# Reading a minibinder interface on a carboxypeptidase regulatory-like domain

The surface covered by this 73-residue helical minibinder combines short strands, a loop and a small helical turn, and it mixes aromatic rings with acidic side chains. It belongs to a carboxypeptidase regulatory-like domain-containing protein from Bacteroidota. Every structure and every effect on binding described here is computed, not measured.

Target sequence: MKKVLFYSLLFFALISIAGCQKSIDSTGDLVINARDGVGASLVGTTVYLYDNQYDYDNFLYSETQITNNSGQVRFEYLTPGVYYFECDFENNYGEIVTISGSGAVFDGNETTVTIMP

Starting binder, the initial lead: SEELKEIIIITILQILIVQLLTGKPSLKKAKEIADIAHKESKSPEATILYNIAKSLINYIQEKGREEKKKKRQ

Folding the sequences together gives this model.
């Protein structure tokens, strides 16, 4: 009888603490891998990040990053939501090609998206 | 002080203009910063810098919008 009450109180306390702490800081990260038409990493390419589709349609970018030697950019501390992103690369014919995508960011998570033609 | 505030506003606008000319700063934040600076100072110096920053932002945005139109066709 006493042990059941003690474990019940301890269990409720743990749930309360865990639940409150999880809701305090609400950001996530977004990782984008940029590839060309044969799957090679696009190095040194600017990736534009947009907070919503309207901003994407109007070139009102909220952040940019330059891809590293692995063709990767990382956008940190993003509020949860759907983000839009794009970059340009020069193909074998000297033409500028735009590749784009979208991805959802969740609280406490890292979202990874690969974009390619 | 008002003199210090004015120096800060002028410096912010100057840095913003340099960033717009030499890099790819957040266009969304650049627009917000320029508008806030203009709201806080109507001095001739600040107004000139605001107009330069605004023109650069509008030019960059318009070129990007033109490129997006071409891709949808």
């Amino acid at each position: 009888m006493k042990k059941v009450l003690f474990y019940s109180l301890l269990f409720f306390a743990l749930i309360s603490i865990a639940g409150c702490q999880k809701s305090i800081d609400s950001t996530g990260d977004l990782v984008i891998n940029a590839r060309d038409g044969v799957g090679a990493s696009l190095v040194g390419t600017t990736v534009y990040l947009y907070d919503n589709q309207y901003d994407y349609d109007n070139f009102l970018y909220s952040e940019t990053q330059i891809t590293n030697n692995s063709g990767q950019v990382r956008f940190e501390y993003l509020t949860p939501g759907v983000y839009y992103f794009e970059c340009d690369f020069e193909n074998n014919y000297g033409e500028i090609v735009t590749i784009s995508g979208s991805g959802a960011v969740f609280d406490g998570n890292e979202t990874t998206v690969t974009i390619m033609p | 002080s008002e003199e210090l505030k004015e120096i800060i506003i002028i410096t912010i606008l100057q840095i913003l203009i340099v960033q717009l000319l030499t890099g790819k700063p957040s266009l969304k934040k650049a627009k917000e910063i320029a508008d806030i600076a203009h709201k806080e100072s109507k001095s001739p110096e600040a107004t000139i810098l605001y107009n330069i920053a605004k023109s650069l932002i509008n030019y960059i945005q318009e070129k990007g919008r033109e490129e997006k139109k071409k891709k949808r066709q």

Mutations always refer to the binder, and target residues are identified as such.

## 1. p.Leu27Ile and p.Lys28Met

In helix 2, Leu27 rests against target Leu60 and Tyr61, while Lys28 forms salt bridges with target Asp51 and Asp55. Both hydrogen-bond to target Tyr61 through the backbone. The variant is predicted to bind much more loosely than the current lead. No reliable pose emerges. Altered branching or lost charge could be responsible.

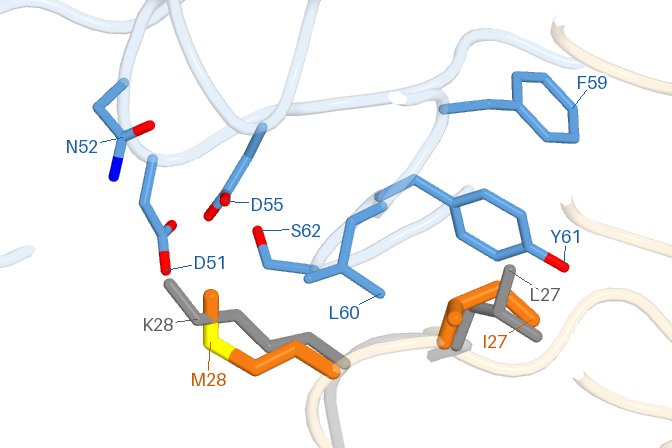
Mutations p.Leu27Ile and p.Lys28Met near target Asp51, Asp55, Leu60 and Tyr61, with old side chains gray, new ones orange and target residues blue. Throughout, dashed lines are the polar contacts of just the one model drawn; the discussion ignores those that don't recur across predictions.

## 2. p.Leu27Phe and p.Arg65Met

Leu27 lies on target Leu60 and Tyr61, and Arg65 in helix 3 lies on target Asn58. In the model, the pair strongly disfavors complex formation. The binder cannot be placed with confidence, and this variant alone cannot apportion the blame.

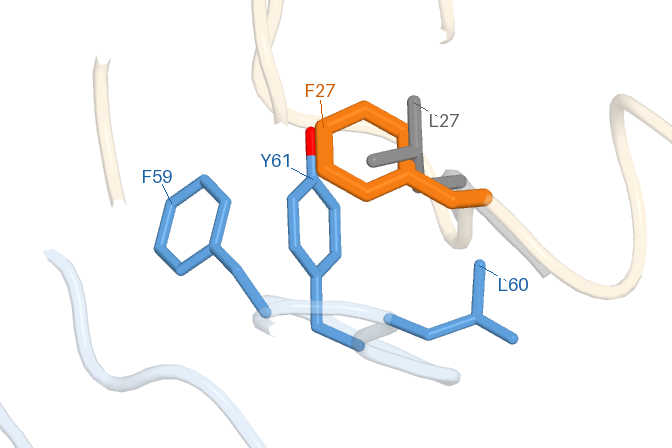
Mutation p.Leu27Phe near target Phe59, Leu60 and Tyr61.

## 3. p.Leu27Phe

The same leucine, against target Leu60 and Tyr61, now changes alone. This seems to hurt predicted binding severely, again leaving no dependable pose. Phenylalanine therefore suffices for the loss, suggesting that the site needs leucine's shape as well as its hydrophobicity.

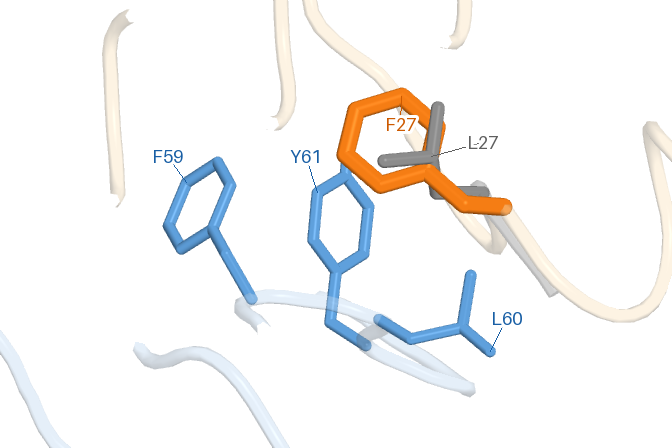
Mutation p.Leu27Phe beside target Phe59, Leu60 and Tyr61.

## 4. p.Lys28Arg

Lys28 pairs with target Asp51 and Asp55 and leans on target Leu60. The variant is expected to be by far the weaker binder, and its placement is uncertain. Arginine keeps the charge, so its broad guanidinium group may fit poorly where lysine's compact tip sits.

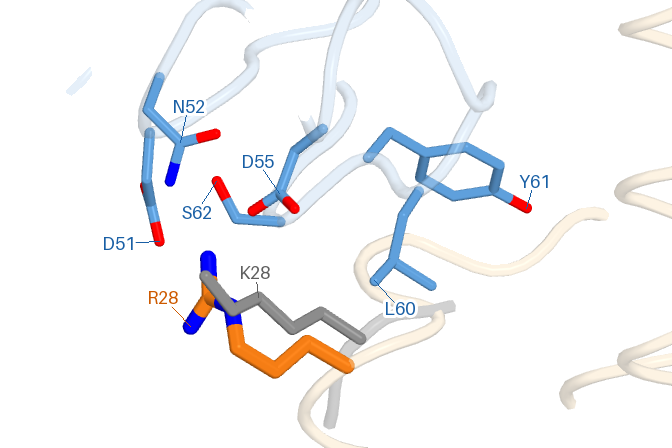
Mutation p.Lys28Arg near target Asp51, Asp55 and Leu60.

## 5. p.Asn51Tyr

Asn51, in helix 3, has no lasting contact with the target. Computed binding resembles that of the current lead, which is retained. The pose shifts, but tyrosine finds no steady partner either, probably explaining the indifference.

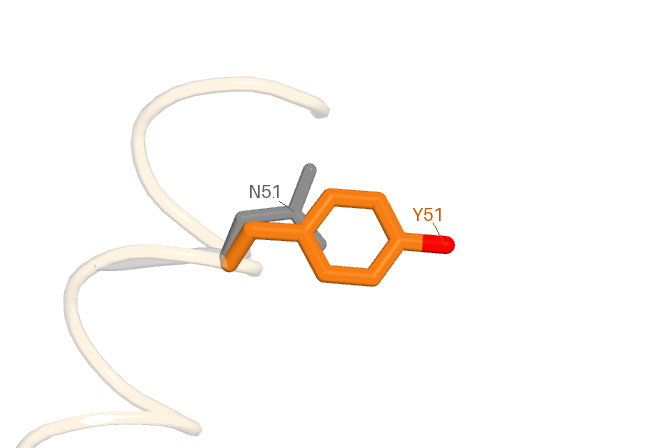
Mutation p.Asn51Tyr, with no target residue near enough to draw.

## 6. p.Lys68Asp

Lys68, in helix 3, forms a salt bridge with target Glu86, hydrogen-bonds to the backbone of target Tyr56 and lies against target Tyr56, Asp57 and Phe59. According to the model, the mutation sharply decreases binding. In a shifted pose, aspartate sits near target Glu86 and Asp88, so repulsion plausibly replaces attraction.

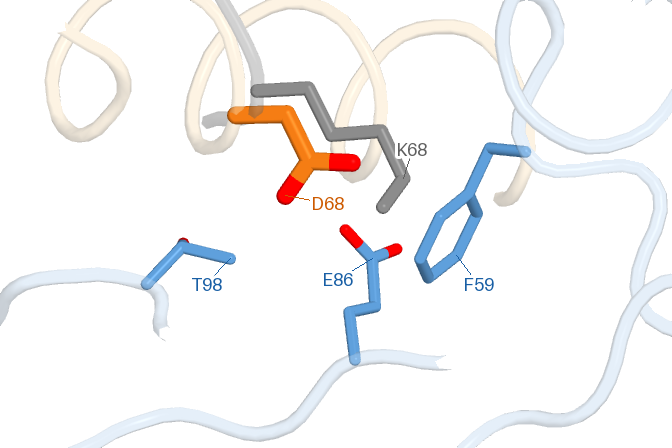
Mutation p.Lys68Asp near target Phe59, Glu86 and Thr98.

## 7. p.Gln61Ile

Gln61, in helix 3, hydrogen-bonds to the backbone of target Asn58. The prediction is a far looser complex, with no trustworthy pose. An isoleucine side chain cannot make that bond, which may account for the loss.

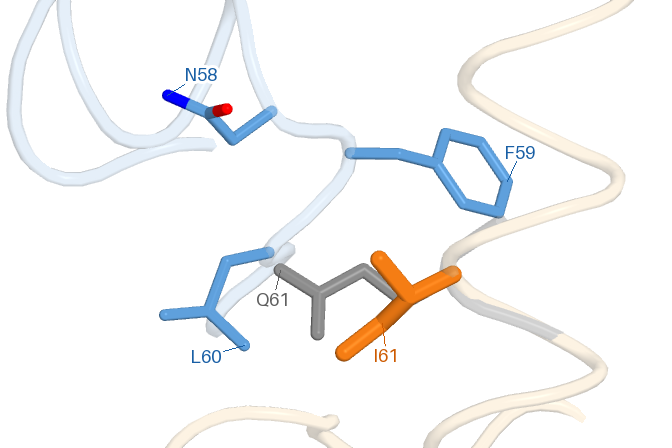
Mutation p.Gln61Ile near target Asn58, Phe59 and Leu60.

## 8. p.Gly64Leu and p.Lys68Arg

Gly64, in helix 3, only grazes target Phe59, while Lys68 engages target Tyr56, Asp57, Phe59 and Glu86. The model indicates that the pair favors complex formation, and both mutations enter the current lead.

The pose shifts, and Leu64 nestles against target Tyr48, Phe59 and Tyr61. Arg68 keeps the bonds to target Glu86 and the Tyr56 backbone and adds a hydrogen bond to target Tyr50. Binder Gln61 and Arg65 now also rest on target Phe59. Covering the aromatic patch and extending the polar network could both contribute, but their shares are unresolved.

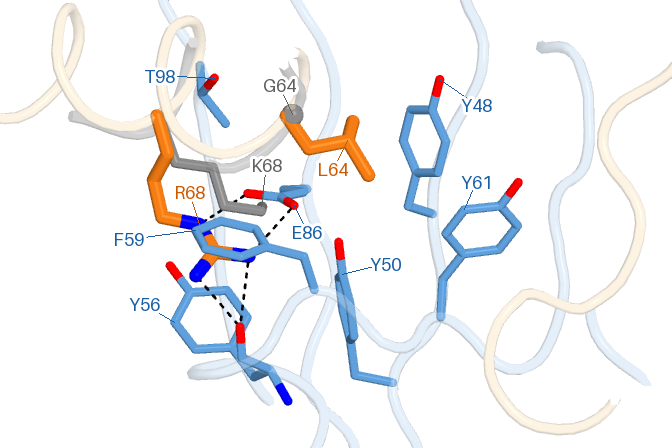
Mutations p.Gly64Leu and p.Lys68Arg among target Tyr48, Tyr50, Tyr56, Phe59, Tyr61 and Glu86.

## 9. p.Ser26Pro

Ser26, in the loop before helix 2, touches target Ser62 and hydrogen-bonds to its backbone. The mutation appears very harmful to modelled binding. Proline keeps the contact but loses the bond, probably a costly exchange, and it also constrains the loop.

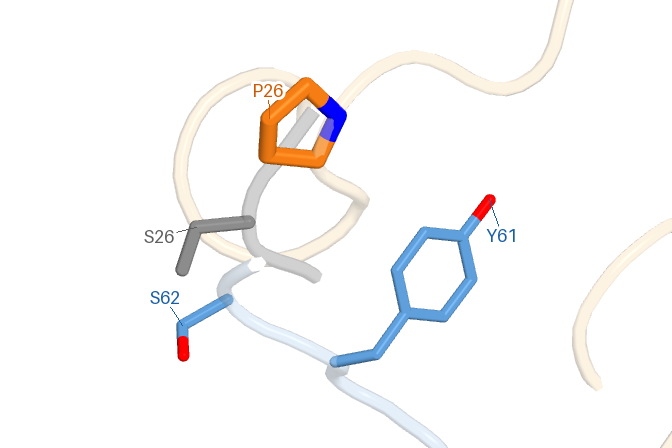
Mutation p.Ser26Pro near target Tyr61 and Ser62.

## 10. p.Arg65Gln

Arg65 lies against target Phe59. The variant is predicted to be a much weaker binder than the current lead. Glutamine touches the same ring, so the contacts do not explain the drop. Losing positive charge near an aromatic ring on an acidic surface is one possibility.

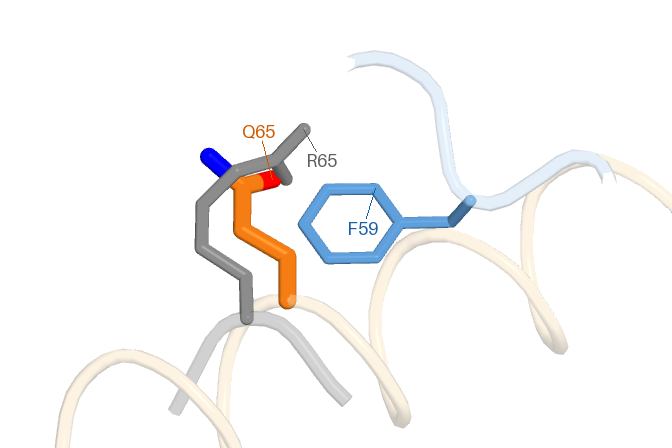
Mutation p.Arg65Gln beside target Phe59.

## 11. p.Leu4Glu

Leu4, in helix 1, touches target Val4, outside the main site. Predicted binding is comparable to that of the current lead, which stays. Glutamate makes no persistent contact, suggesting that the original one is dispensable.

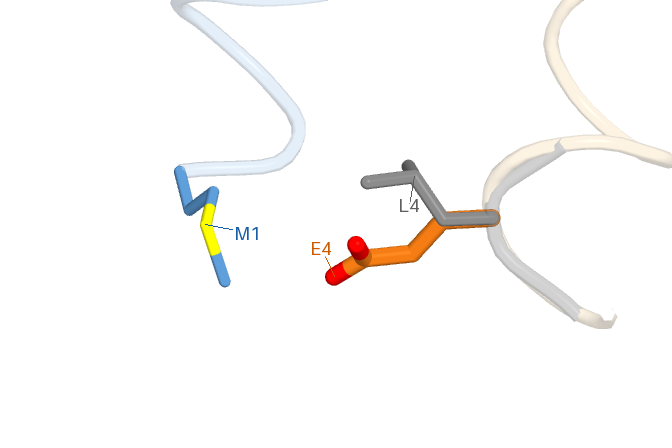
Mutation p.Leu4Glu near target Met1.

## 12. p.Ile12Val

Ile12, also in helix 1, just brushes target Phe11. The model leaves binding essentially unaffected, and the mutation is not adopted. Valine brushes target Ala13 instead, and neither glancing contact seems important.

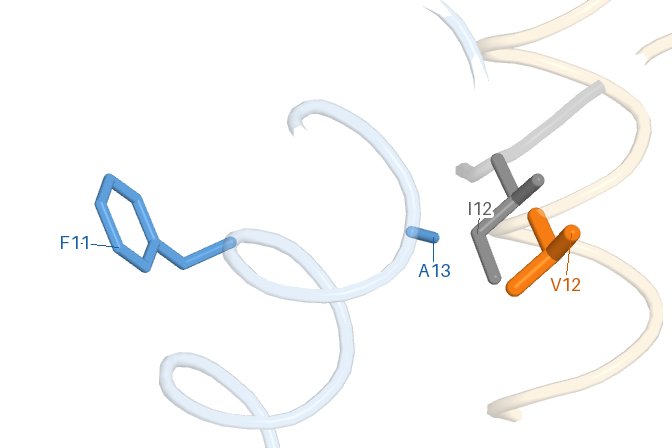
Mutation p.Ile12Val near target Phe11 and Ala13.

## 13. p.Lys71Gly

Lys71, near the end of helix 3, has only marginal contact with target Val97 in the current lead. The variant is predicted to bind more tightly and becomes the current lead. Gly71 makes a backbone-to-backbone hydrogen bond with target Thr98, and binder Arg72 gains a hydrogen bond to target Tyr56. Removing the side chain probably lets the main chain approach the target strand.

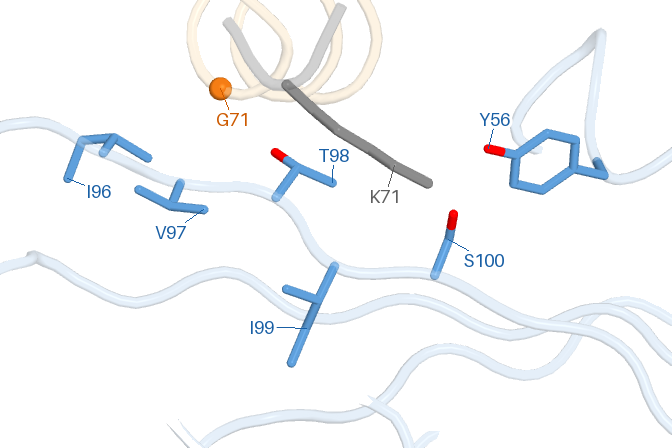
Mutation p.Lys71Gly near target Tyr56, Val97 and Thr98.

## 14. p.Ile60Val and p.Lys70Glu

In helix 3, Ile60 skims target Tyr61 and Lys70 skims target Ile96. Together the mutations are computed to disfavor complex formation. Val60 still skims the ring, while Glu70 has no steady partner. Binder Arg68 loses its bond to the target Tyr56 backbone and binder Gln61 leaves target Phe59, although binder Arg72 gains a salt bridge with target Glu86. These indirect losses may matter, but neither mutation can be singled out.

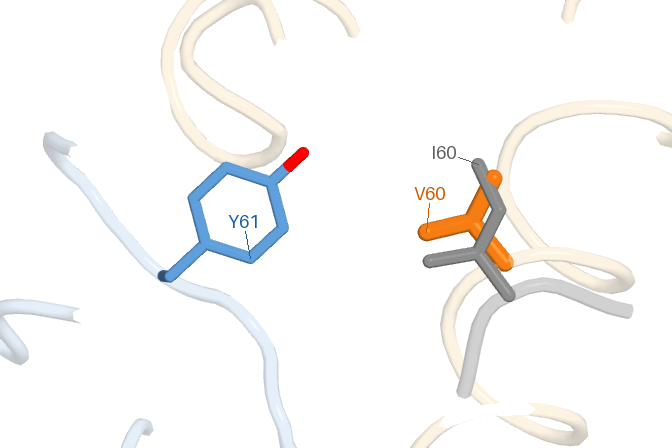
Mutation p.Ile60Val beside target Tyr61.

## 15. p.Lys24Glu and p.Arg68Lys

Loop residue Lys24 rests on target Thr46, and Arg68 bonds to target Glu86 and the Tyr56 backbone. The pair seems to damage predicted binding badly. Glu24 makes only glancing contacts, while Lys68 gives up target Tyr56 and forms its salt bridge with target Asp88 instead. Either the charge reversal or the rearranged network could be at fault.

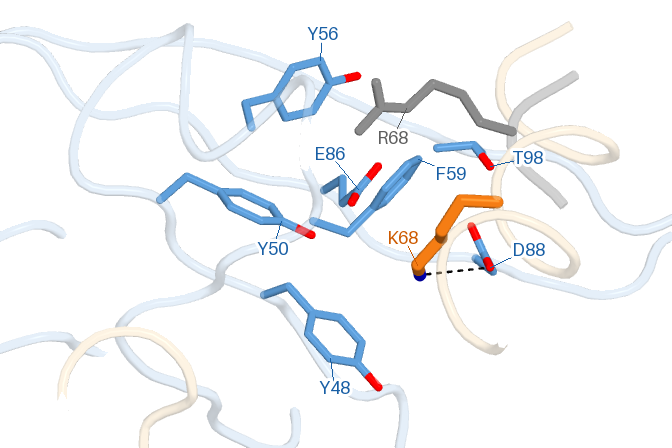
Mutation p.Arg68Lys near target Tyr56, Phe59, Glu86 and Asp88.

## 16. p.Leu27Gln and p.Arg68Lys

Leu27 packs against target Leu60 and Tyr61, while Arg68 spans target Tyr56, Phe59 and Glu86. The variant is expected to be much the weaker binder. The pose shifts, Gln27 scarcely reaches target Tyr61, and binder positions 25, 27 and 28 lose their backbone bonds to it. Lys68 retains target Glu86 but loses target Tyr56. Disruption around position 27 is a plausible cause, though it is not isolated here.

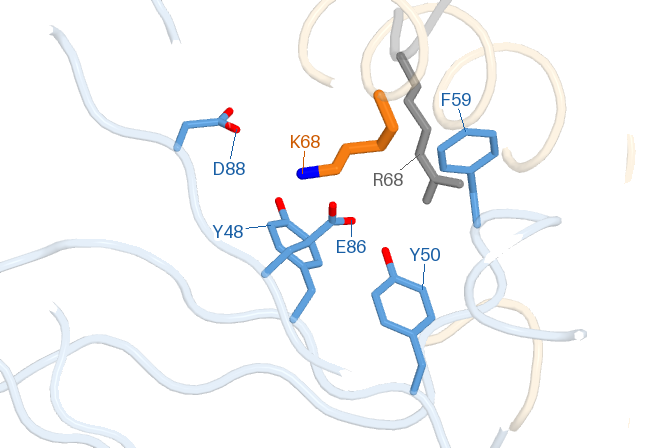
Mutation p.Arg68Lys near target Tyr50, Phe59 and Glu86.

## 17. p.Leu64Glu

Leu64 sits among target Tyr48, Phe59 and Tyr61. The variant's computed binding trails far behind that of the current lead. Glutamate keeps both tyrosines but loses target Phe59, as does binder Gln61. A carboxylate is probably costly to bury among these rings.

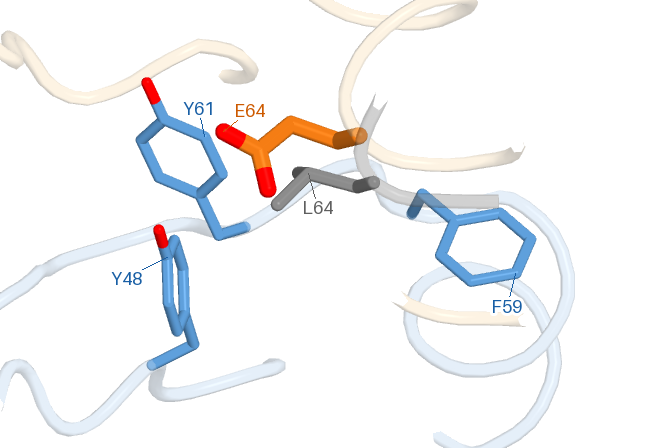
Mutation p.Leu64Glu among target Tyr48, Phe59 and Tyr61.

## 18. p.Arg68Ser

Arg68 reaches target Glu86 and the Tyr56 backbone while lying on target Tyr56 and Phe59. According to the model, the mutation greatly decreases binding. Serine touches only target Phe59. Binder Arg72 takes over the backbone bond, but that apparently cannot replace a long, charged side chain at position 68.

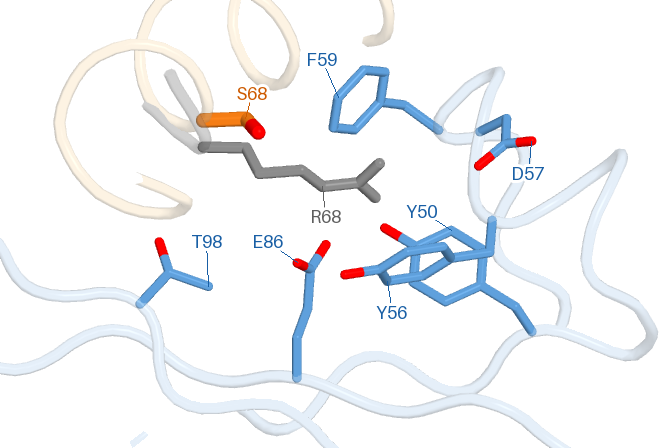
Mutation p.Arg68Ser near target Tyr56, Phe59 and Glu86.

## 19. p.Ser26Asp and p.Arg68His

Ser26 bonds to the backbone of target Ser62, and Arg68 links target Tyr56 and Glu86. Predicted binding is far looser than for the current lead. Asp26 loses that bond and lies against target Ser62 and the acidic Glu63. His68 hydrogen-bonds to target Glu86 and Asp88 without a salt bridge, and binder Gly71 loses its bond to target Thr98. Both mutations offer plausible causes.

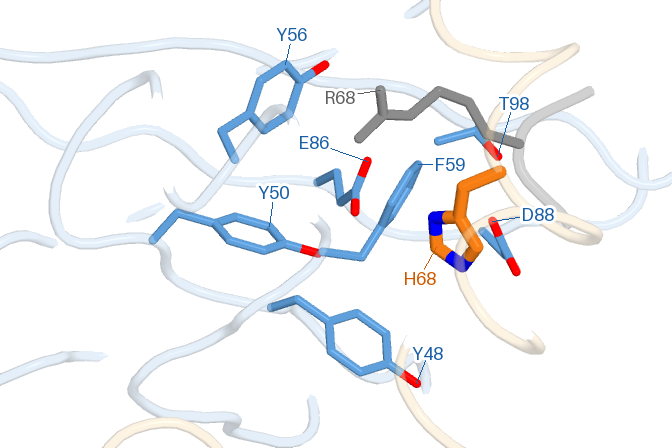
Mutation p.Arg68His near target Tyr48, Glu86, Asp88 and Thr98.

## What this target wants from a binder

The best design is variant 13, carrying p.Gly64Leu, p.Lys68Arg and p.Lys71Gly. It is predicted to bind far better than the starting binder, with a confidently modelled interface.

Final sequence: SEELKEIIIITILQILIVQLLTGKPSLKKAKEIADIAHKESKSPEATILYNIAKSLINYIQEKLREERKKGRQ

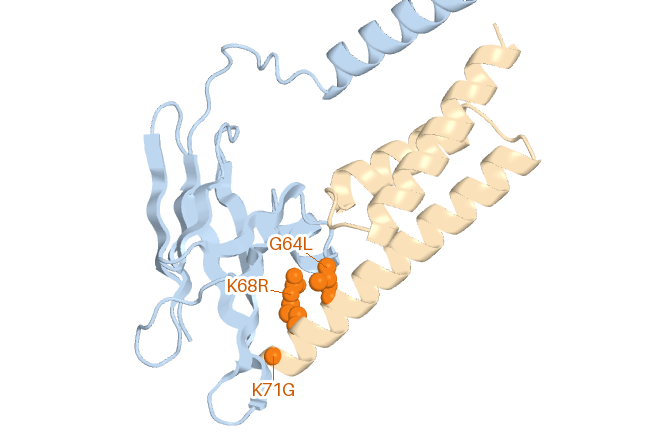
The final complex, with the target pale blue, the binder pale orange and side chains that differ from the start as orange spheres.

Two binder segments carry the interface. In the first, the predictions favor preserving the backbone bonds to target Tyr61, supported by serine at 26 for a hydrogen bond, leucine at 27 for hydrophobic fit, and lysine at 28 for target Asp51 and Asp55.

Along helix 3, they favor glutamine at 61 for the target Asn58 backbone, leucine at 64 for the aromatic patch, and arginine at 65 over target Phe59. Position 68 calls for a long, positive side chain that reaches target Tyr56 and Glu86, with arginine in the best design. Glycine at 71 appears to allow backbone pairing with target Thr98.

Positions 4, 12 and 51 seem tolerant. The predictions argue against acidic residues at 64 or 68, against removing side-chain hydrogen bonds to the target backbone, and against assuming that similar residues are interchangeable at 27 or 28.